# Shaping a nanobody against a HigB family toxin

A methionine, long, flexible and nonpolar, lay on a β-strand of the binding site, with valines and isoleucines nearby and charged helices around them. The target was a type II toxin-antitoxin system HigB family toxin from Bradyrhizobium sp., and the binder was a nanobody. All structures were modelled, and every statement about binding is a computed prediction rather than a measurement.

Target sequence: MVVIGTDIVERFFAERAGHRGIDAARAQYRAWLAIAEASEWRTPQDVKRSHPKASILKGGRVVFNIKANDYRLIALVQYRDGVLMIRFFGDHDDYDKVDAETV

Starting nanobody: QVQLQESGGGLVQAGSSLRLACAATGSTFQIPDAGWYRQAPGKQRGMVAIITSSGKLKYADSVKGRFTISRDNAKNTVYLQMNSLKPEDTATYYCHALVYKVGISGGYFYSYWGQGTQVTVSS

Backbone model:
């Protein structure tokens, strides 16, 4: 997949530099990014095979868990085009404040 | 409040070239990720070309070797050079940009779309 919107996630971690667990979370995000960039997800089932705990939503949205349940990454996946748009990245409390199907 | 304005569309004959431009205006920063999409009547909007914040490029298979996306950061403008145009390239072309929204505890992008520019290629 070509992944766009990575600056949102890198900014999130830069703003929290030195906080407990942030370096580990960033490492797990970058591991997720490496898998996504190496993958050719053509259907939501391909995403579920790669990430069984991912939530498949309406409108091409997928919710990934980063560092177990600590962080949510909401992606808009354009399966036909091989494009993944990162739409949101945040902790559990931040996630509760957004509509994952429309962000 | 970012606004995207496309220009450079028109009616041309097959084999012609066009250059589309997408200028970002408003209180925006540099556009980190941008792309061109197109929609023909009765079809879904599809990706034509993407340029990422790191400068990675992706093209639809139907336009590879004919179209080139580029960016001028000083002008905050994204271009699509379209060579060897075919009737199948007839569509409304939309500029798309992802812009980081500041001031939210979590981070998310605002997705911006231009109004579109018509490209019509006659045989």
């Amino acid at each position: 997949m070509v992944v766009i919107g990575t600056d949102i996630v890198e900014r999130f971690f830069a703003e929290r530099a030195g906080h407990r667990g942030i370096d580990a979370a960033r490492a797990q995000y970058r591991a997720w990014l490496a898998i996504a960039e190496a993958s050719e997800w053509r259907t939501p089932q391909d995403v579920k095979r790669s990430h069984p705990k991912a939530s498949i939503l309406k409108g091409g949205r997928v919710v990934f868990n980063i560092k177990a349940n600590d962080y949510r990454l909401i992606a808009l996946v354009q399966y036909r085009d091989g494009v993944l748009m990162i739409r949101f990245f945040g902790d559990h409390d931040d996630y509760d404040k957004v509509d994952a199907e429309t962000v | 409040q970012v606004q995207l304005q496309e220009s450079g569309g028109g009616l041309v004959q097959a084999g012609s070239s066009l250059r589309l431009a997408c200028a970002a205006t408003g209180s925006t920063f540099q556009i980190p990720d941008a792309g061109w999409y197109r929609q023909a009547p009765g079809k879904q909007r599809g990706m034509v070309a993407i340029i990422t914040s790191s400068g990675k490029l992706k093209y639809a298979d139907s336009v590879k070797g004919r179209f080139t996306i580029s960016r001028d950061n000083a002008k905050n403008t994204v271009y699509l050079q379209m060579n060897s145009l075919k009737p199948e390239d007839t569509a409304t072309y939309y500029c798309h940009a992802l812009v980081y929204k500041v001031g939210i505890s979590g981070g998310y992008f605002y997705s911006y779309w231009g109004q579109g520019t018509q490209v019509t290629v006659s045989s």

Residues are numbered sequentially along each chain, without an antibody numbering scheme. Mutations always belong to the binder, and each mutant was built from and compared with the reference, the best design up to that point.

At the start, the binder's Leu98 and His96 rested on that methionine, target Met85, while its framework met target Gln78, Arg80 and Asp81. The CDR3 backbone hydrogen-bonded to the target strand carrying Arg87 and Phe89.

## CDR2 and the neighbouring loops

Our model estimated that Ile50Val + Ser111Asn left binding essentially unchanged. In CDR2, Ile50 had packed against target Val83, whereas the shorter valine lay against target Val2. In CDR3, Ser111 had grazed target Arg87, and asparagine grazed Met85 as well. Although the binder lost His96's packing and backbone bonds from Gly106 and Gly107, one nonpolar partner seemed able to replace another at position 50. The starting design remained the reference.

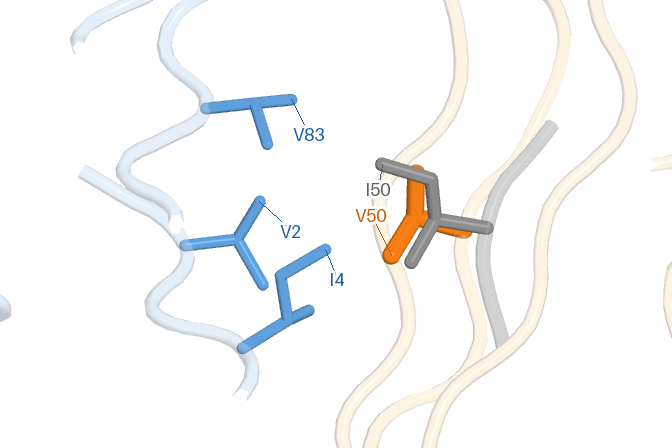
Ile50Val beside target Val2, Ile4 and Val83, with the old side chain gray, the new one orange and target residues blue. Only one of the repeated predictions is pictured each time, with dashes for its possible hydrogen bonds; the text follows the consensus of the predictions, so the two can differ.

Following Val102Ile, the binder was predicted to bind about as strongly as before. Neither side chain at this CDR3 position made a lasting target contact, so the extra carbon apparently had nothing to pack against. The mutation was not kept.

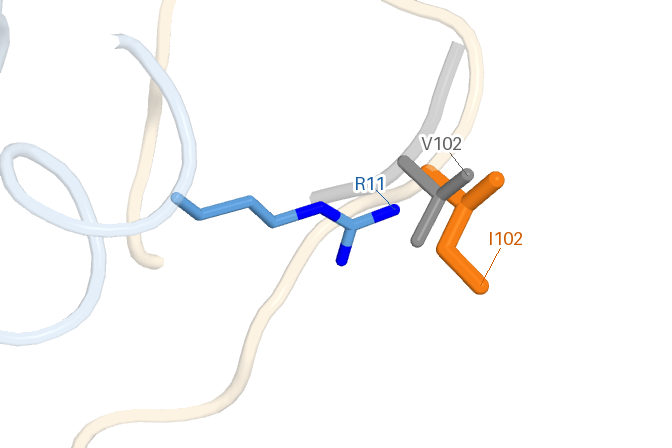
Val102Ile, shown with target Arg11.

With Phe109Tyr, the modelled grip on the target was about the same. The CDR3 phenylalanine had lain against target Gly5, Asp7 and Ile8. Tyrosine kept the packing on Gly5 and Ile8 and the backbone pairing with target Arg87, and added hydrogen bonding to Arg87 and the Ile8 backbone. Such bonds may only repay the cost of removing water from polar groups, and phenylalanine stayed.

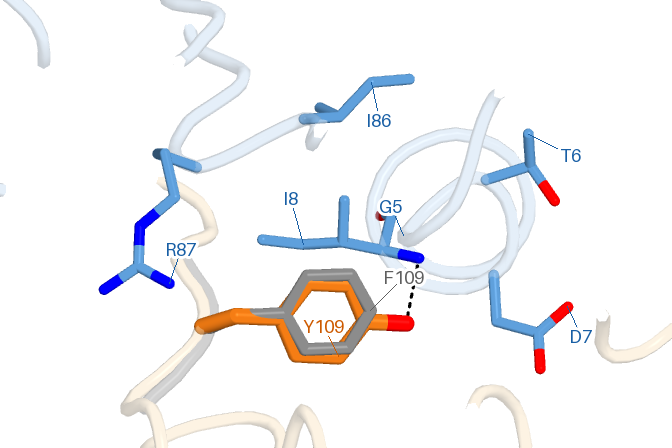
Phe109Tyr among target Gly5, Asp7, Ile8 and Arg87.

Predicted affinity after Ile50Pro stood far below that of the reference. Isoleucine had rested on target Val83, but the mutant could not be placed reliably on the target. Proline lacks a backbone NH and fits β-strands poorly, so it may have distorted the strand leading into CDR2. It was discarded.

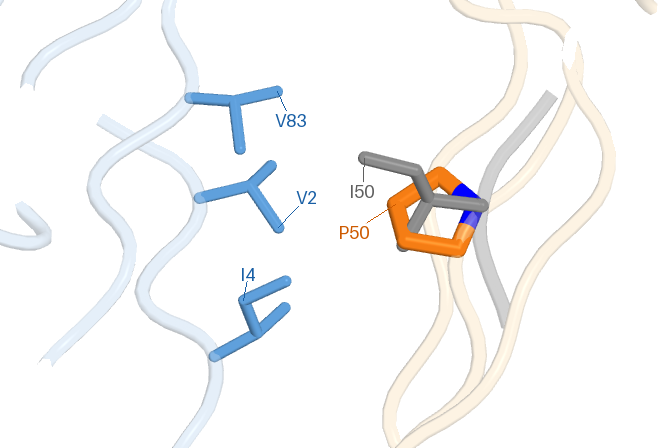
Ile50Pro with target Val2, Ile4 and Val83.

When Ser54Asp was assessed, it was predicted to bind about as strongly as the reference. This CDR2 position held no steady contact with either residue, leaving the new charge without a partner. Elsewhere, binder Tyr37 lost its packing on target Gln78, and binder Phe109 its backbone pairing, at no evident cost. Serine was retained.

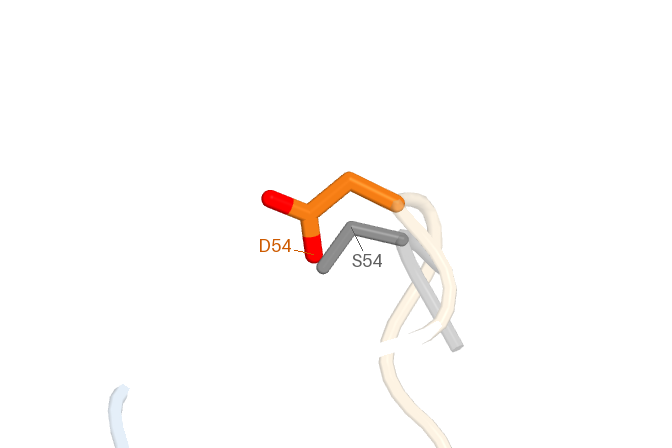
Ser54Asp, with no target residue near enough to draw.

Our model estimated that Asp33Lys + Thr52Ser greatly diminished binding. In CDR1, Asp33 had packed on target Ile4 and hydrogen-bonded to the Gly5 backbone, while Thr52 in CDR2 had brushed target Val2, Val3 and Ile4. A positive charge might seem attractive near target Asp7, yet no dependable pose emerged. Lysine may have been too long and unable to replace the backbone bond, though the mutations were not tested separately. Neither was kept.

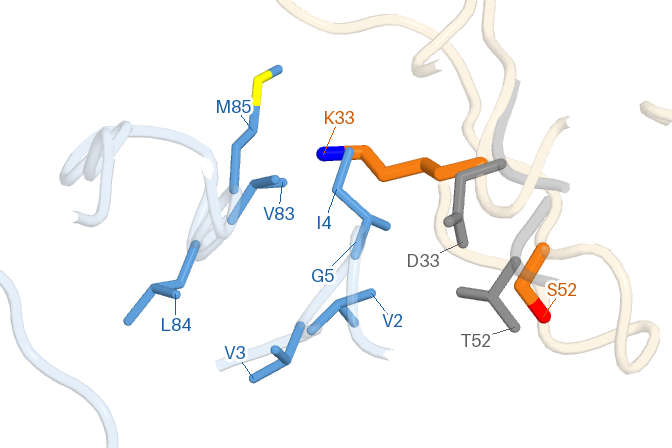
Asp33Lys + Thr52Ser laid onto the earlier design's pose, with target Val2, Val3, Ile4, Gly5 and Met85.

## CDR3 beside the target's first helix

Following Gly106Leu, the binder was predicted to bind more strongly, and this mutant became the reference. The glycine backbone had hydrogen-bonded to target Asp94, whereas leucine made no steady contact. The like charges of binder Asp33 and target Asp7 were also no longer close. Reduced repulsion or a less flexible loop might have helped, but leucine's own contacts did not explain the gain.

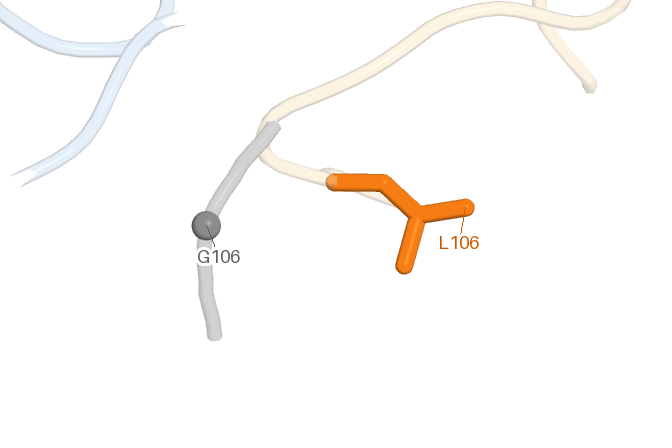
Gly106Leu, with the old binder laid onto the new pose and no target residue near enough to draw.

With Tyr100Thr, the binder was expected to grip the target about as well. The tyrosine in CDR3 had packed on target Ile8 and Arg11, and threonine retained only Arg11. The ring's reach to Ile8 therefore seemed dispensable, but with nothing gained the reference stood.

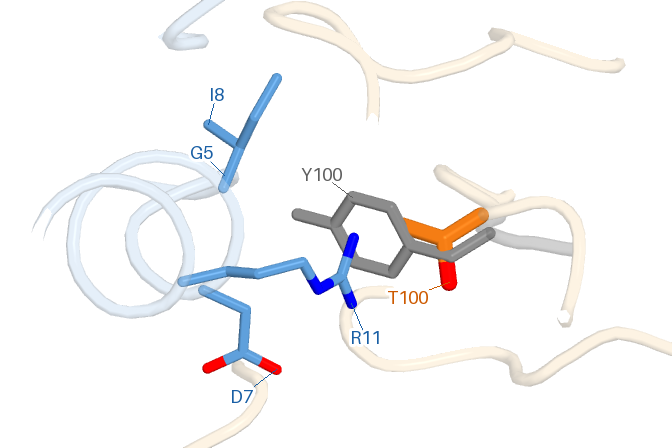
Tyr100Thr near target Asp7, Ile8 and Arg11.

Computed affinity after Leu106Gln + Gly107His stood above that of the reference, and both mutations were carried forward. Where leucine had no steady contact, glutamine just reached target Ile8. Histidine preserved glycine's backbone pairing with target Phe89, packed against target Phe12, Phe88 and Asp94, and added hydrogen bonds to Asp94 and the Phe89 backbone. A polar ring plausibly suited this mixed aromatic and polar patch, although the gain belonged to the pair.

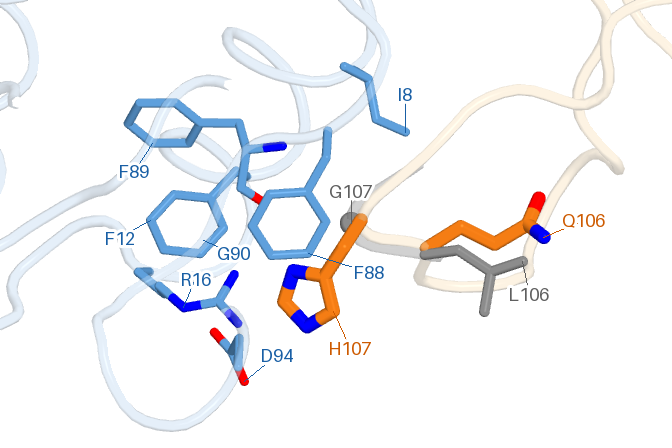
Leu106Gln + Gly107His with target Ile8, Phe12, Phe88, Phe89 and Asp94.

The Lys101His mutant was predicted to bind about as strongly as the new reference. The CDR3 lysine had only skimmed target Arg11, and histidine made no steady contact. Removing a positive charge so loosely associated with the arginine apparently mattered little, and the mutation was dropped.

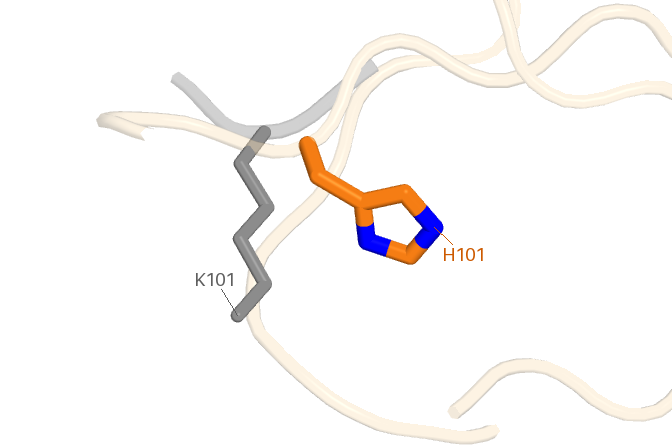
Lys101His, with no target residue close enough to show.

## The strand surface around target Ile4 and Met85

Our model estimated that Thr52Tyr + Leu98Arg sharply weakened binding. Thr52 had lightly touched target Val2, Val3 and Ile4, and Leu98 in CDR3 had packed on Ile4 and Met85. The mutant found no convincing position on the target. Arginine would have brought a charge onto nonpolar side chains, and tyrosine could have crowded the strand, so either might have been responsible. Both were rejected.

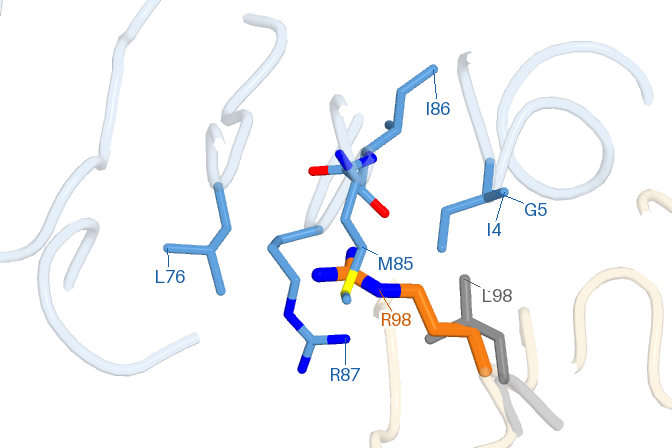
Leu98Arg laid onto the earlier design's pose, with target Ile4, Met85 and Arg87.

Following Asp33Phe, the binder was predicted to bind far more weakly. Aspartate had combined packing on target Ile4 with a hydrogen bond to the Gly5 backbone, and phenylalanine yielded no trustworthy pose. Together with the earlier lysine mutant, this suggested little room for a large side chain here. Aspartate stayed.

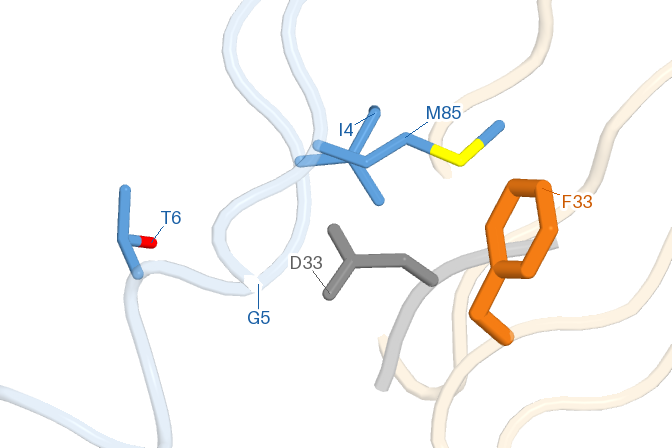
Asp33Phe beside target Ile4, Gly5, Thr6 and Met85.

With Leu98Ile, the modelled grip was worse, although both isomers packed on target Ile4 and Met85. Binder Ser53, Tyr100 and Tyr108 gained packing, but hydrogen bonds were lost from binder Ile104 to target Arg11, Ser105 to target Glu15, and His107 to the target Phe89 backbone. Branching closer to the backbone may have shifted CDR3, so nonpolar character alone seemed insufficient. Leucine was kept.

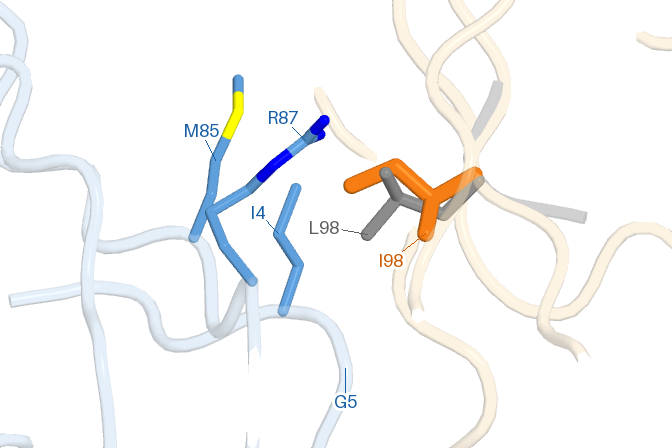
Leu98Ile with target Ile4, Gly5, Met85 and Arg87.

Predicted affinity after Ile50Trp + Lys58Phe stood below that of the reference. Position 50 moved from target Val83 to Ile4 and Met85, while position 58, also in CDR2, kept target Val2 and exchanged Gly82 for Ile4. Binder Asp33 lost its packing on Ile4 and again approached target Asp7, and the salt bridge from binder Lys56 to target Glu37 disappeared. The rings seemed to displace existing contacts, and the pair was set aside.

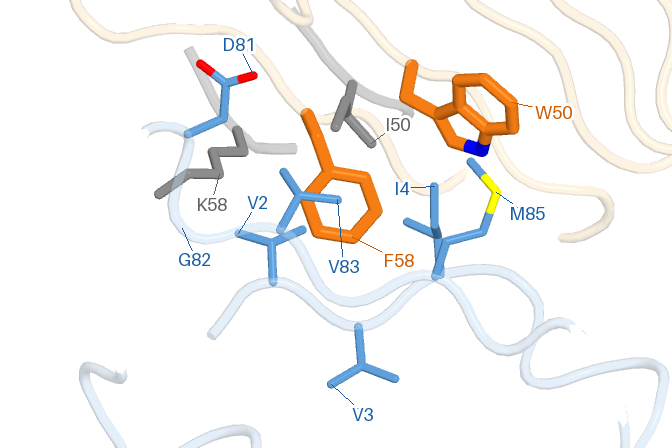
Ile50Trp + Lys58Phe against target Val2, Ile4, Gly82, Val83 and Met85.

## CDR3, CDR1 and the helix–strand border

The Gly103Asn mutant was predicted to bind less strongly than the reference. Neither residue at this CDR3 position contacted the target steadily. However, the neighbouring Ile104 lost its backbone bond to target Arg11, binder His96 left target Met85, and binder Asp33 drew near target Asp7. Glycine may have allowed a turn that asparagine strained, and it was retained.

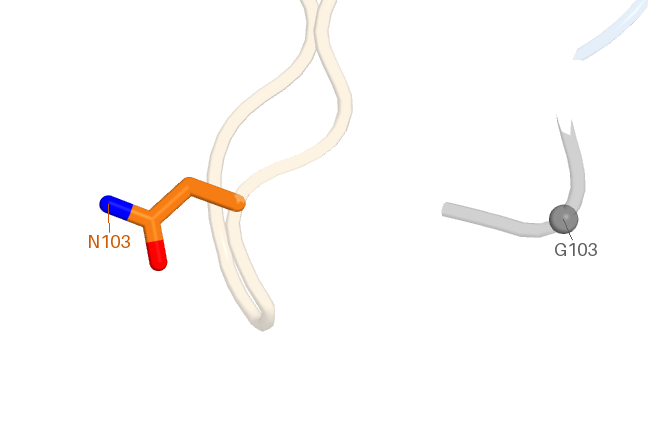
Gly103Asn, with the old binder laid onto the new pose and no target residue within drawing range.

Our model estimated that Asp33Asn + Tyr108Asn diminished binding. Asn33 still packed on target Ile4, but hydrogen-bonded to target Asp7 instead of the Gly5 backbone. In CDR3, Tyr108 had packed on target Val103, and its replacement held no steady contact. The exchanged hydrogen bond, the missing ring or both could have caused the decline, and neither mutation was adopted.

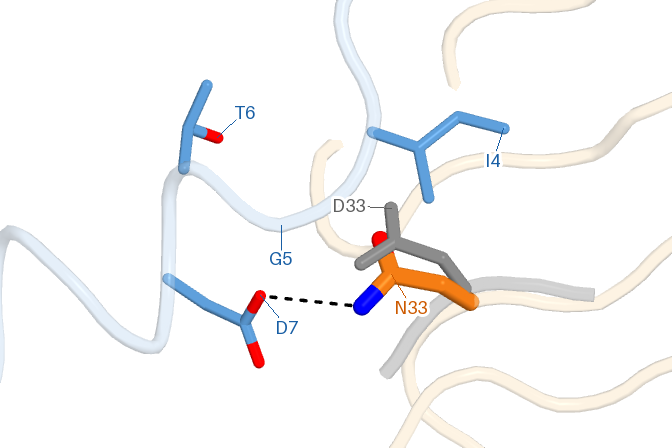
Asp33Asn beside target Ile4, Gly5, Thr6 and Asp7.

Following Ile104Leu, the binder was expected to bind about as strongly as before. The backbone bond from this CDR3 position to target Arg11 disappeared, as did binder Ser105's bond to target Glu15. Those bonds thus seemed to contribute little, which argued against blaming them alone for earlier declines. The reference was unchanged.

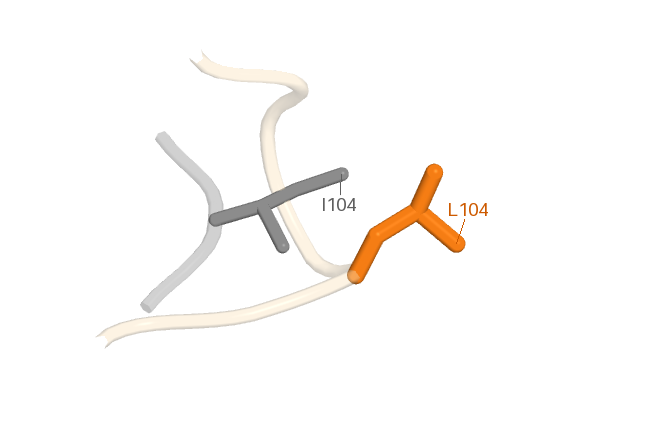
Ile104Leu, with the old binder laid onto the new pose and no target residue near enough to draw.

With Phe109Gly, the binder was predicted to grip the target better, and the mutant became the reference. The ring's packing on target Gly5, Asp7 and Ile8 was gone, but glycine paired with the target Arg87 backbone, a bond missing from the preceding reference. Binder Tyr100 gained packing on target Ile8, Tyr108 on target Phe88, and Ile50 on target Val2. Removing bulk, which the earlier tyrosine had preserved, may have let CDR3 settle more closely.

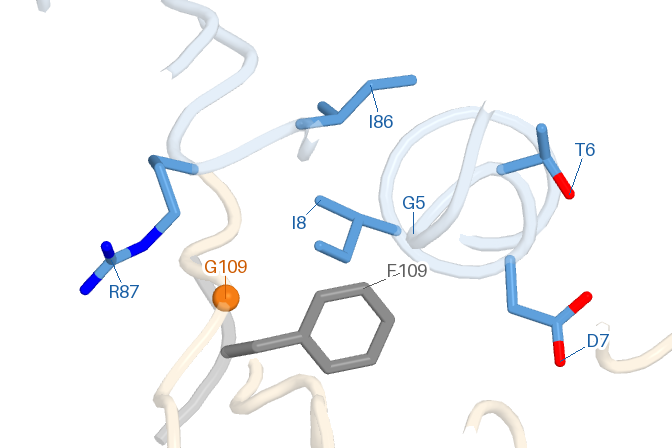
Phe109Gly with target Gly5, Asp7, Ile8 and Arg87.

Computed affinity after His107Asn stood roughly level with that of the reference. Histidine had packed on target Phe12, whereas asparagine packed on target Phe88 and added a hydrogen bond to the Phe89 backbone. Both kept the backbone pairing with Phe89, suggesting that a ring was not required here. Histidine stayed.

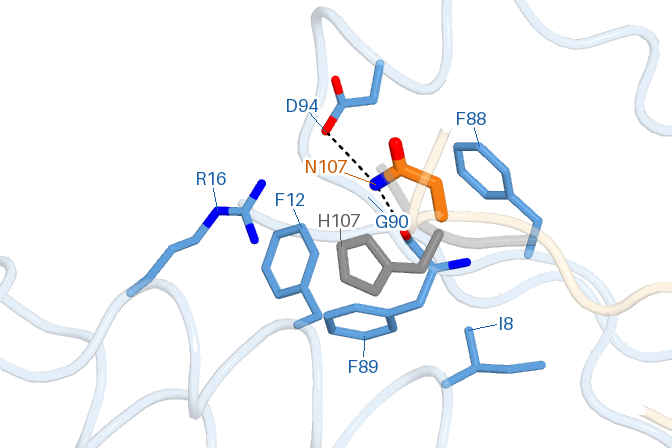
His107Asn near target Phe12, Phe88, Phe89 and Asp94.

## What the target asked of a binder

The best design carried Gly106Gln + Gly107His + Phe109Gly. It was predicted to bind far better than the starting nanobody, and its interface was modelled with confidence.

Final nanobody: QVQLQESGGGLVQAGSSLRLACAATGSTFQIPDAGWYRQAPGKQRGMVAIITSSGKLKYADSVKGRFTISRDNAKNTVYLQMNSLKPEDTATYYCHALVYKVGISQHYGYSYWGQGTQVTVSS

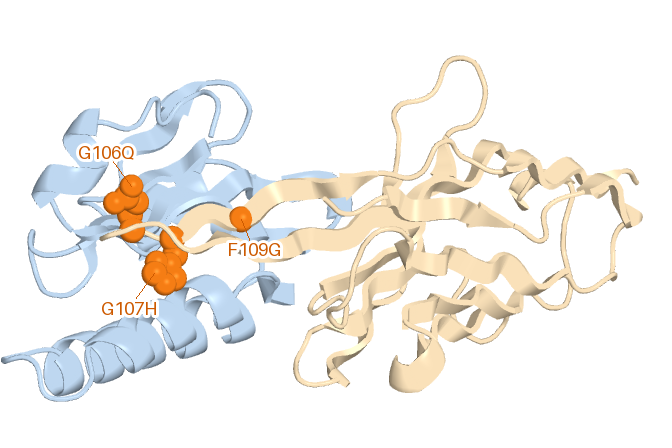
The final complex, with the target pale blue, the binder pale orange and side chains differing from the start as orange spheres.

On the strand surface, the predictions favored binder Leu98 against target Ile4 and Met85, a compact aliphatic residue at binder position 50 near target Val2 and Val83, and Asp33 bonded to the target Gly5 backbone. Around these, binder Lys56 paired with target Glu37, and the framework hydrogen-bonded to target Gln78, Arg80 and Asp81, though these contacts were not directly tested.

In CDR3, the predictions favored backbone pairing with target Arg87 and Phe89, with glycine at binder position 109 and histidine or asparagine at 107, alongside Gln106. Binder Tyr108 covered target Phe88, Val98 and Val103, and Gly103 was preferred to asparagine. The substitutions tried at binder positions 54, 100, 101, 102 and 104 made little predicted difference.

The predictions argued against proline at binder position 50, a large side chain at 33 and isoleucine at 98. On the evidence of paired mutations only, they also discouraged a charge at 98 and added aromatic bulk in CDR2 over the target's strands.